Designing a nanobody against a DUF4296 protein

One tyrosine on a target helix lies within reach of all three binding loops of the starting nanobody. The target is a DUF4296 domain-containing protein from Catalimonadaceae, possibly just one domain of it. All structures and binding effects here are inferred by computation, not observed.

Target: MRNLVIYFLIICFTGFACNTPDELIQRPANLLSKKQMTSLLIDLHLAEAKMSYTNVRSADSLEMLYRNYEYAIFEEHGVTDSAYFRSYEYYLDHMEQMEEIYTAVVDSFSVMNSQEKAKDLEIANR

Starting nanobody: QVQLQESGGGLVQAGGSLRLSCAASGSSGSIFAGGWYRQAPGKQREFVAISLGLLTIYAGSVKGRFTISRDNAKNTVYLQMNSLEPEDTAVYYCNVFIEKSFYWGQGTQVTVSA

The predicted pose of the binder on its target:
């Protein structure tokens, strides 16, 4: 047991850039809730839809544009990119909770599509 | 019933490349999220990459070397693996979220020799 502690310290000392050499994926201190993750993913997908309007010329330019939207969305939600990515990694290791998040995102878009269809029918009726 | 068909694994020398494919069939829906996990002998299964629209996330150990992509018309997820190292040797599992459920592939062996 003392040898394992020394081994972890040696690994960090050698500069393999492991700040927390824990054997288990720990709950992040700033874990985003399932509701926060759902809201972020909804906004990220809406930003993706907006990008299809721009007719961006190359895959590299498209990816750079998406990163700019991503950063703006993180700022709007008051979330750092590291907190988002660590929370995402946590949920990827907790698939039942990730299933709840993905389902909520999918359901949100299904409701939006139905509301848009209902508005179109109301506009057509007089 | 949703079924996943994985392909593209095999034996490759260090520095080489492989492209994994995972095609979903038996569903009227589209893949919402598609990704890859891997498990080396004696280790826990670990996340490799996930694609959710244009959102992509990579494990730190593969970032810059692996590229996830997908073809929505074919309901297929790809993992392009470049600059392969012996440490990448594992069984690679496709994981997709489709019809509000997660589905797993059977696994494909990737072996990187020195």
């Amino acid at each position: 047991m003392r040898n394992l502690v020394i081994y972890f310290l040696i690994i960090c000392f050698t500069g393999f850039a492991c700040n927390t050499p824990d054997e288990l994926i720990q709950r992040p201190a700033n874990l985003l809730s399932k509701k926060q993750m759902t809201s972020l993913l909804i906004d990220l997908h809406l930003a993706e839809a907006k990008m299809s309007y721009t007719n961006v010329r190359s895959a590299d330019s498209l990816e750079m544009l998406y990163r700019n939207y991503e950063y703006a969305i993180f700022e709007e939600h008051g979330v750092t990119d590291s907190a988002y990515f660590r929370s995402y990694e946590y949920y990827l290791d907790h698939m039942e909770q990730m299933e709840e998040i993905y389902t909520a995102v999918v359901d949100s878009f299904s409701v939006m599509n139905s509301q848009e269809k209902a508005k179109d029918l109301e506009i057509a009726n007089r | 019933q949703v079924q996943l068909q994985e392909s593209g694994g095999g034996l490759v020398q260090a520095g080489g490349s492989l492209r994994l494919s995972c095609a979903a069939s038996g569903s009227s829906g589209s893949i919402f999220a598609g990704g890859w996990y891997r498990q080396a002998p004696g280790k826990q299964r670990e996340f490799v990459a996930i694609s959710l629209g244009l959102l992509t996330i990579y494990a730190g150990s593969v970032k810059g070397r692996f590229t996830i992509s997908r073809d929505n018309a074919k309901n297929t997820v790809y993992l392009q693996m470049n600059s392969l190292e012996p440490e990448d040797t594992a069984v690679y599992y496709c994981n997709v979220f489709i019809e509000k459920s997660f589905y797993w592939g059977q696994g494909t062996q990737v072996t990187v020799s020195a």

Numbering runs sequentially along each chain, not by an antibody scheme. The central tyrosine is the target's Tyr102. Replacements are always in the binder, and three-letter names denote target residues unless marked otherwise. Each round is compared with the baseline, the best design so far.

Round 1. Serine 28 to isoleucine comes with leucine 54 to glutamate. The CDR1 serine has no lasting contact, while the CDR2 leucine rests on Glu48, Met51 and Tyr66 and hydrogen-bonds to Glu48 through its backbone. The pair is predicted to make a far looser binder. No reliable pose emerges. A carboxylate beside Glu48 and nonpolar neighbours is a plausible cause.

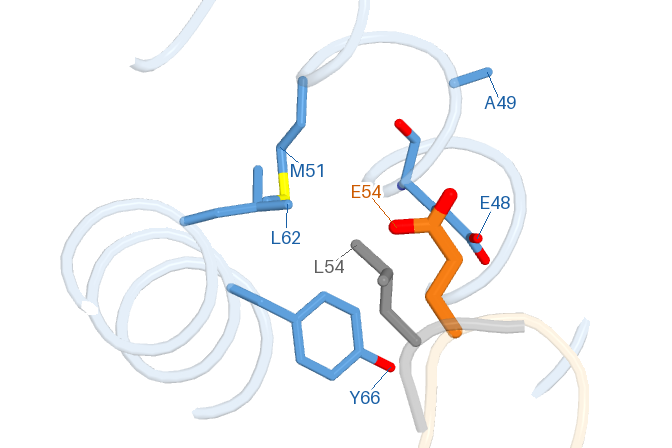
Leucine 54 to glutamate, overlaid on the earlier pose near Glu48, Met51 and Tyr66, with the old side chain gray, the new one orange and target residues blue. Dashes in these pictures mark polar contacts in a single prediction; the text follows the consensus of the predictions, so the two can differ.

Round 2. Leucine 55 to phenylalanine accompanies phenylalanine 97 to tyrosine. The leucine lies against Tyr84 and Tyr88, and the CDR3 phenylalanine against Glu99 and Tyr102. The predicted effect is that binding gets much weaker. The model cannot place the binder with confidence. Added bulk at 55 or a buried hydroxyl at 97 could be responsible.

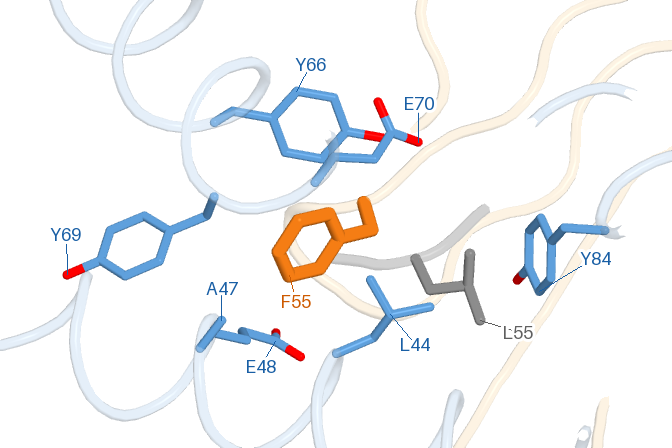
Leucine 55 to phenylalanine, with the target's Glu48, Tyr66, Tyr69 and Tyr84.

Round 3. Phenylalanine 32 to isoleucine is paired with leucine 55 to methionine. The CDR1 ring touches His45, Tyr102, Val105 and Val106, and the leucine meets Tyr84 and Tyr88. For binding, the pair is predicted to be very harmful. No dependable pose results. Both side chains stay nonpolar, so shape may be the problem.

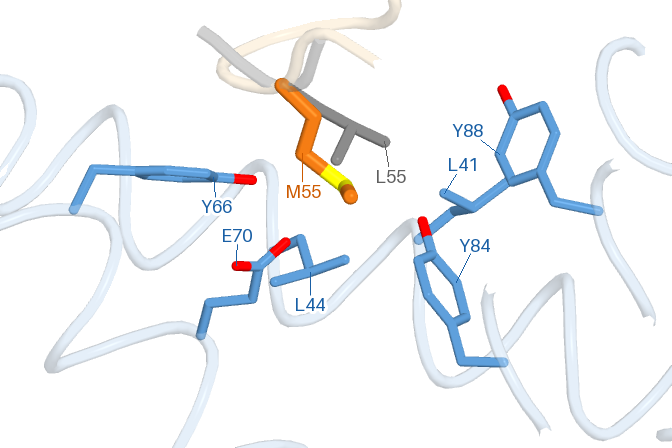
Leucine 55 to methionine, overlaid on the earlier pose near Leu44, Tyr84 and Tyr88.

Round 4. Phenylalanine 32 to isoleucine returns, now with leucine 55 to arginine, altering the same two sets of contacts. This leaves the predicted hold on the target far looser. Again the placement is uncertain. Arginine may fit poorly among tyrosines here, but the replacement shared with round 3 could explain both results.

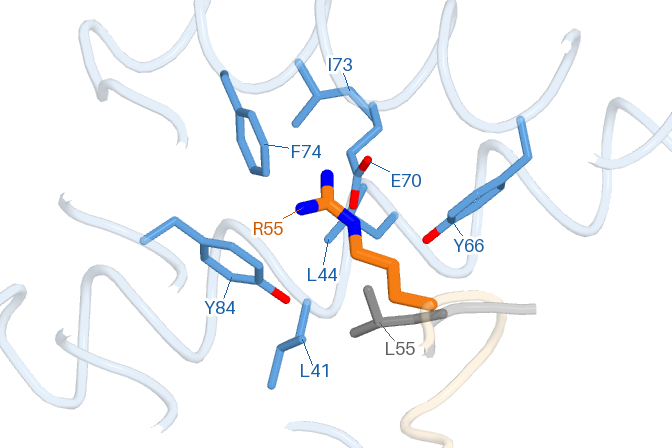
Leucine 55 to arginine, overlaid on the earlier pose near Tyr66, Glu70 and Tyr84.

Round 5. Serine 28 to isoleucine joins leucine 54 to phenylalanine. Of the two old residues, only the leucine engages the target, at Glu48, Met51 and Tyr66. The binder is expected to be neither tighter nor looser. Position 28 stays uninvolved, and the ring keeps the leucine's contacts while adding Leu62. Binder positions 32, 50 and 52 lose His45, Tyr88 and Leu41 respectively, perhaps cancelling the gain. Since isoleucine 28 is tolerated here, glutamate 54 is the likelier culprit in round 1.

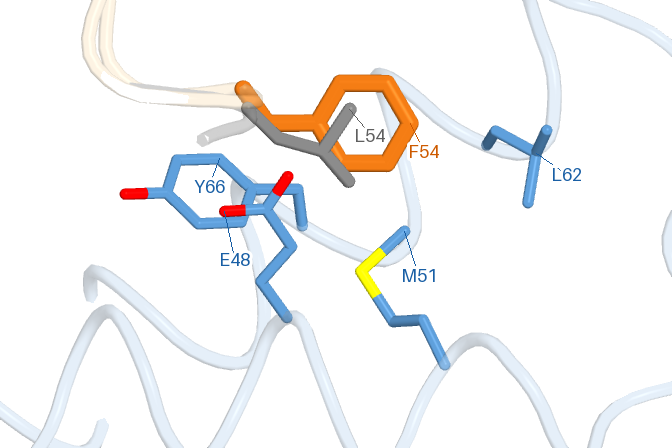
Leucine 54 to phenylalanine, with Glu48, Met51, Leu62 and Tyr66 of the target.

Round 6. Phenylalanine 97 to histidine comes with phenylalanine 102 to leucine. Both CDR3 rings touch Glu99 and Tyr102, and the second also covers Met95 and Met98. The expected effect is that binding gets much weaker. No convincing complex forms. One ring becomes polar and the other disappears, probably depriving this patch of broad nonpolar cover.

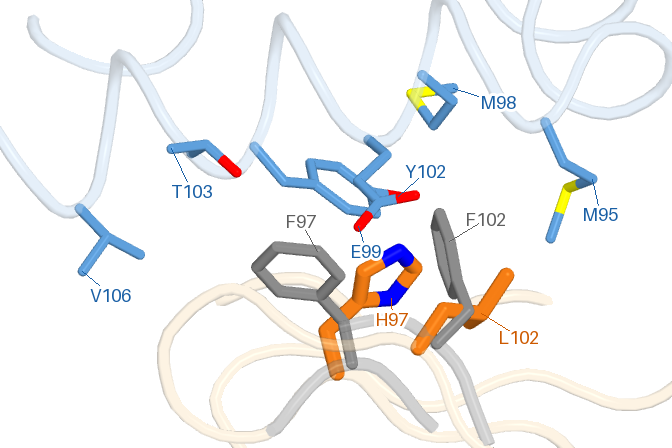
Phenylalanine 97 to histidine and phenylalanine 102 to leucine, overlaid on the earlier pose near Met95, Met98, Glu99 and Tyr102.

Round 7. Serine 101 to lysine accompanies phenylalanine 102 to leucine. The serine grazes Glu99, and the ring spans Met95, Met98, Glu99 and Tyr102. The computed effect on binding is severely harmful. Lysine still only grazes Glu99, while leucine keeps the ring's partners and adds a backbone hydrogen bond to Glu99. The pose shifts, however: the binder's Arg45 gains a salt bridge to Asp93, but its Phe32 leaves His45 and Tyr102, and its Tyr37 loses a hydrogen bond to the Leu92 backbone. The smaller side chain may seat the binder differently.

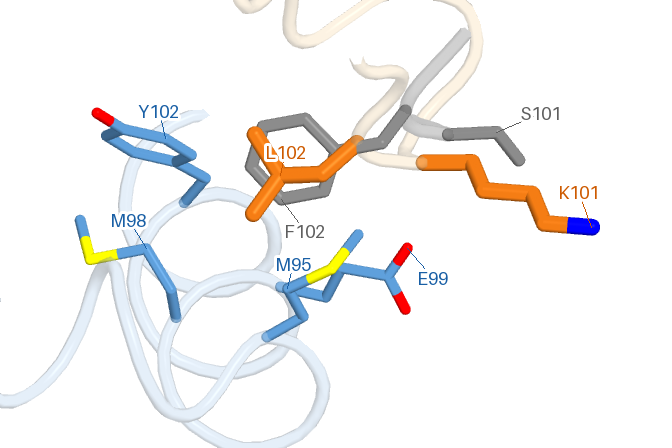
Serine 101 to lysine and phenylalanine 102 to leucine, beside Met95, Met98, Glu99 and Tyr102.

Round 8. Isoleucine 57 to phenylalanine is combined with lysine 100 to glutamine. The CDR2 isoleucine sits on Phe85 and Tyr88, and the CDR3 lysine forms a salt bridge with Asp107. The expected hold becomes looser. The new ring touches Phe85, Glu89 and Leu92, but both it and binder position 50 lose Tyr88. Glutamine meets Thr103 and hydrogen-bonds to Asp107. Either the lost charge pair or the disturbed packing could account for the decline.

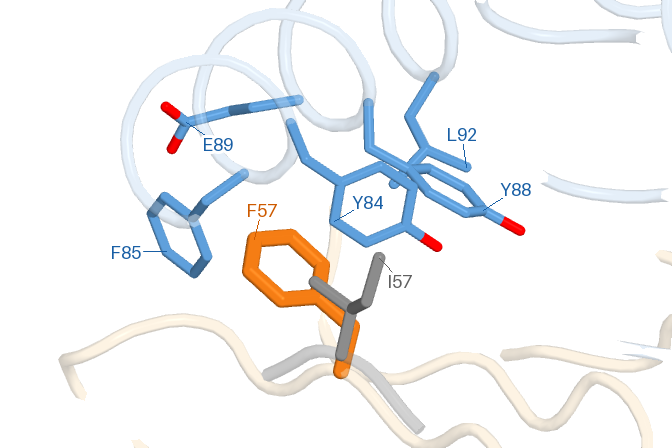
Isoleucine 57 to phenylalanine, among Phe85, Tyr88, Glu89 and Leu92.

Round 9. Leucine 54 to phenylalanine is paired with leucine 55 to serine. The first leucine contacts Glu48, Met51 and Tyr66, the second Tyr84 and Tyr88. Together the replacements are predicted to make a tighter binder, which becomes the baseline. The ring adds Leu62 and Glu63 to the old contacts, while serine only brushes Tyr66 and Tyr84. Round 5 has the same ring and the same lost contacts at positions 50 and 52, without a benefit, so a small neighbour may help the ring settle.

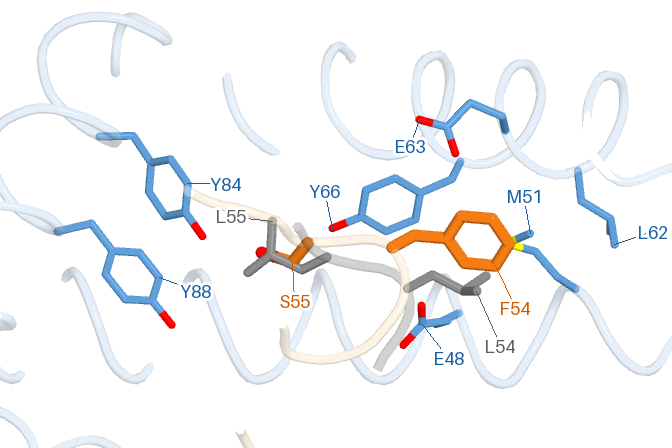
Leucine 54 to phenylalanine and leucine 55 to serine, with Met51, Leu62, Glu63, Tyr66 and Tyr84.

Round 10. Phenylalanine 54 to glutamate comes with serine 55 to methionine. The ring reaches from Glu48 and Met51 to Leu62, Glu63 and Tyr66, while the serine makes little contact. The modelled effect is that binding gets far weaker. Methionine finds Leu44, but glutamate retains only Glu48, bringing two negative charges together. Repulsion and lost packing would also fit round 1.

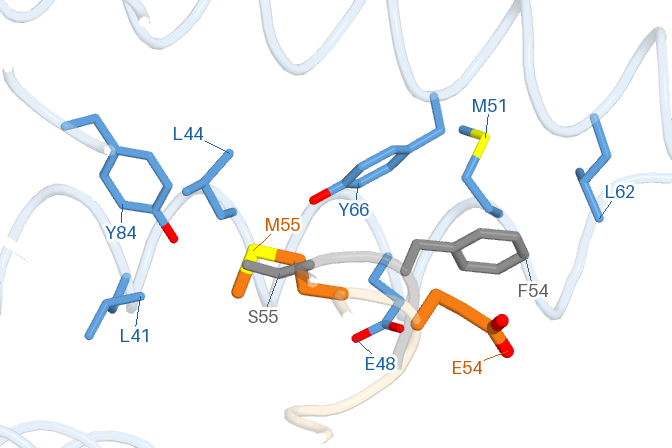
Phenylalanine 54 to glutamate and serine 55 to methionine, near Leu44, Glu48, Met51 and Tyr66.

Round 11. Alanine 33 to arginine accompanies phenylalanine 102 to tryptophan. The CDR1 alanine touches Tyr102, and the ring covers Met95, Met98, Glu99 and Tyr102. For binding, the pair is predicted to be beneficial, and both enter the baseline. Arginine forms a salt bridge with Glu48 and a hydrogen bond with His45, while tryptophan keeps the ring's partners. The pose shifts: the binder's Ser55 gains Arg67 and Phe85, its Phe32 leaves Val105 and Val106, and its Phe54 loses the backbone bond to Glu48. Charge pairing and a broader ring may both contribute.

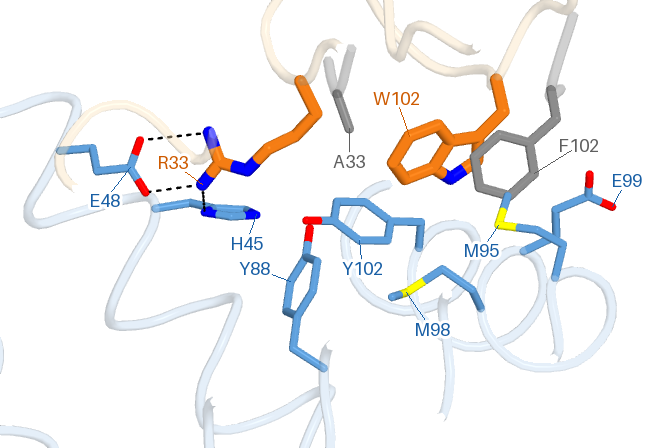
Alanine 33 to arginine and phenylalanine 102 to tryptophan, with His45, Glu48, Met95, Met98 and Tyr102.

Round 12. Phenylalanine 32 to isoleucine joins lysine 100 to arginine. In the current pose, the ring touches only His45 and the lysine rests on Val106. The modelled hold becomes tighter, and both replacements are carried forward. Isoleucine hardly reaches His45, whereas arginine keeps Val106 and hydrogen-bonds to Ser110. The binder's Arg33 also gains a hydrogen bond to Tyr88. These bonds may explain the gain, and ring 32 probably has less to lose than in rounds 3 and 4.

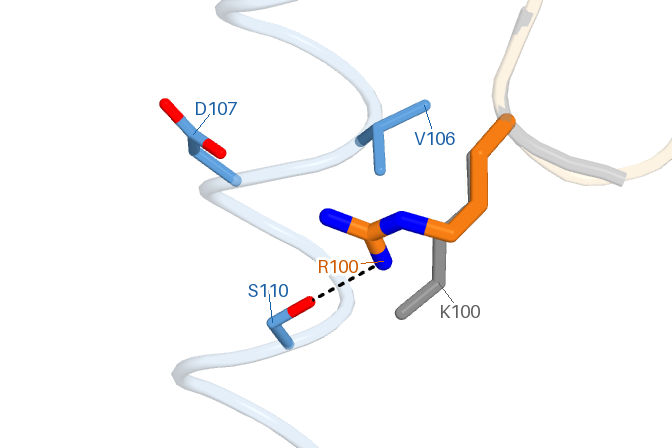
Lysine 100 to arginine, beside Val106, Asp107 and Ser110.

Round 13. Leucine 52 to lysine comes with serine 55 to proline. The CDR2 leucine now lies on Phe85 and Tyr88, and the serine touches Phe85 and hydrogen-bonds to Arg67. The pair is expected to make a much looser binder. No trustworthy pose is found. Lysine would put charge against aromatic rings, and proline would remove a hydroxyl and constrain the loop.

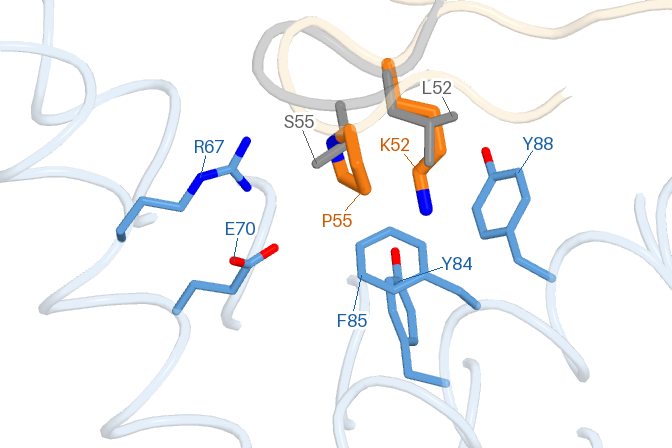
Leucine 52 to lysine and serine 55 to proline, overlaid on the earlier pose near Arg67, Phe85 and Tyr88.

Round 14. Serine 55 to asparagine is paired with isoleucine 57 to asparagine. The serine bonds to Arg67, and the isoleucine lies across Phe85, Tyr88 and Glu89. The computed effect is that binding weakens greatly. The binder has no well-defined placement. Polar amides probably suit this largely aromatic surface poorly.

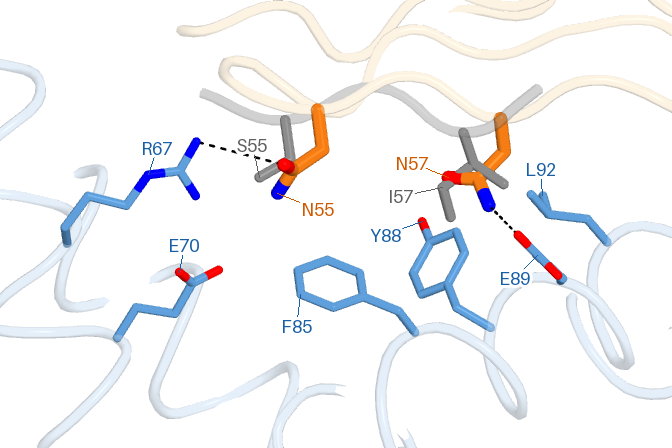
Serine 55 and isoleucine 57, each replaced by asparagine, near Arg67, Phe85, Tyr88 and Glu89.

Round 15. Arginine 33 to leucine accompanies serine 55 to alanine. The arginine bonds to Glu48 and Tyr88, the serine to Arg67. The predicted effect on binding is very harmful. The pose cannot be assigned reliably. Neither new side chain can hydrogen-bond, which suggests that this pose relies on at least one of these polar links.

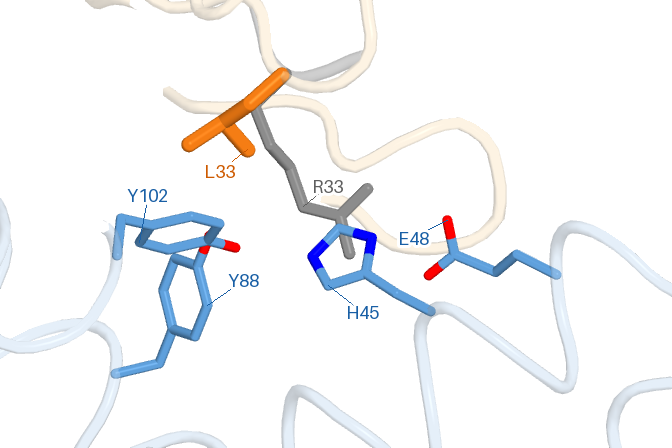
Arginine 33 to leucine, overlaid on the earlier pose near His45, Glu48, Tyr88 and Tyr102.

Round 16. Arginine 33 to lysine comes with isoleucine 50 to valine. The arginine links Glu48 and Tyr88, and the CDR2 isoleucine touches Leu92. This leaves the predicted hold looser. Lysine keeps the salt bridge but hydrogen-bonds to His45 instead of Tyr88. Valine still meets Leu92, while the binder's Leu52 loses Phe85. Charge alone may not replace arginine's branched head, though the shorter valine could also matter.

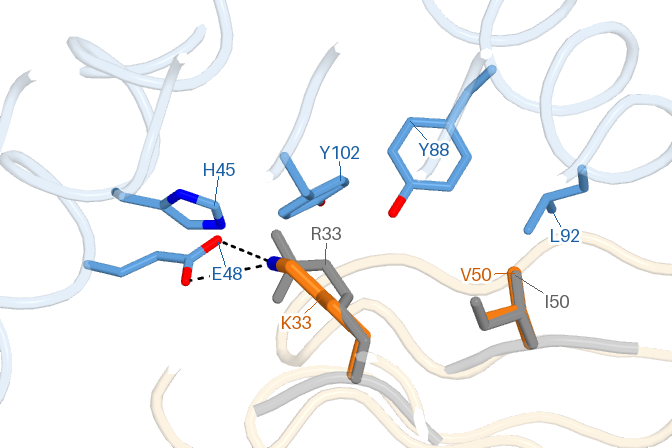
Arginine 33 to lysine and isoleucine 50 to valine, with His45, Glu48, Tyr88 and Leu92.

The best design is that of round 12, predicted to bind far better than the start and with a confidently modelled interface. Its replacements give the binder Ile32, Arg33, Phe54, Ser55, Arg100 and Trp102.

Final nanobody: QVQLQESGGGLVQAGGSLRLSCAASGSSGSIIRGGWYRQAPGKQREFVAISLGFSTIYAGSVKGRFTISRDNAKNTVYLQMNSLEPEDTAVYYCNVFIERSWYWGQGTQVTVSA

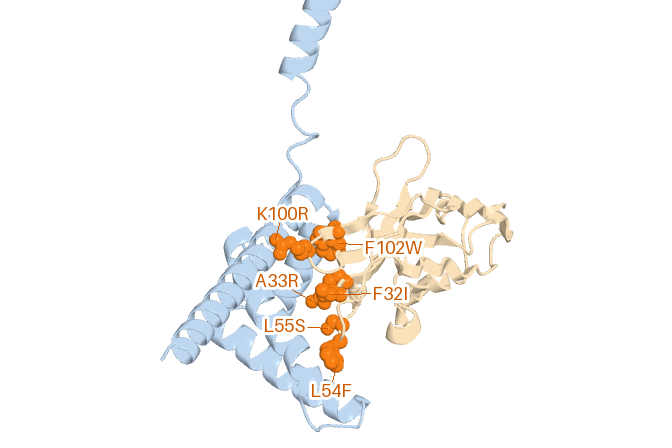
The final complex, with the target pale blue, the binder pale orange and side chains that differ from the start as orange spheres.

The predictions favor nonpolar cover over this helical site, although replacements come in pairs and individual credit remains uncertain. They favor an aromatic ring at binder position 54 for Met51, Leu62 and Tyr66, and rings at 97 and 102 for Tyr102 and the Met95 and Met98 patch. Aliphatic side chains at 50, 52 and 57 suit Phe85, Tyr88 and Leu92, supported by the binder's framework residues Tyr37, Phe47 and Trp104.

Among polar contacts, they favor arginine at 33 for Glu48 and Tyr88, a small serine at 55 for Arg67, and arginine at 100 for Val106 and Ser110. They argue against negative charge at 54, a smaller side chain at 102, polar residues at 52 or 57, and giving up the hydrogen bonds at 33 and 55.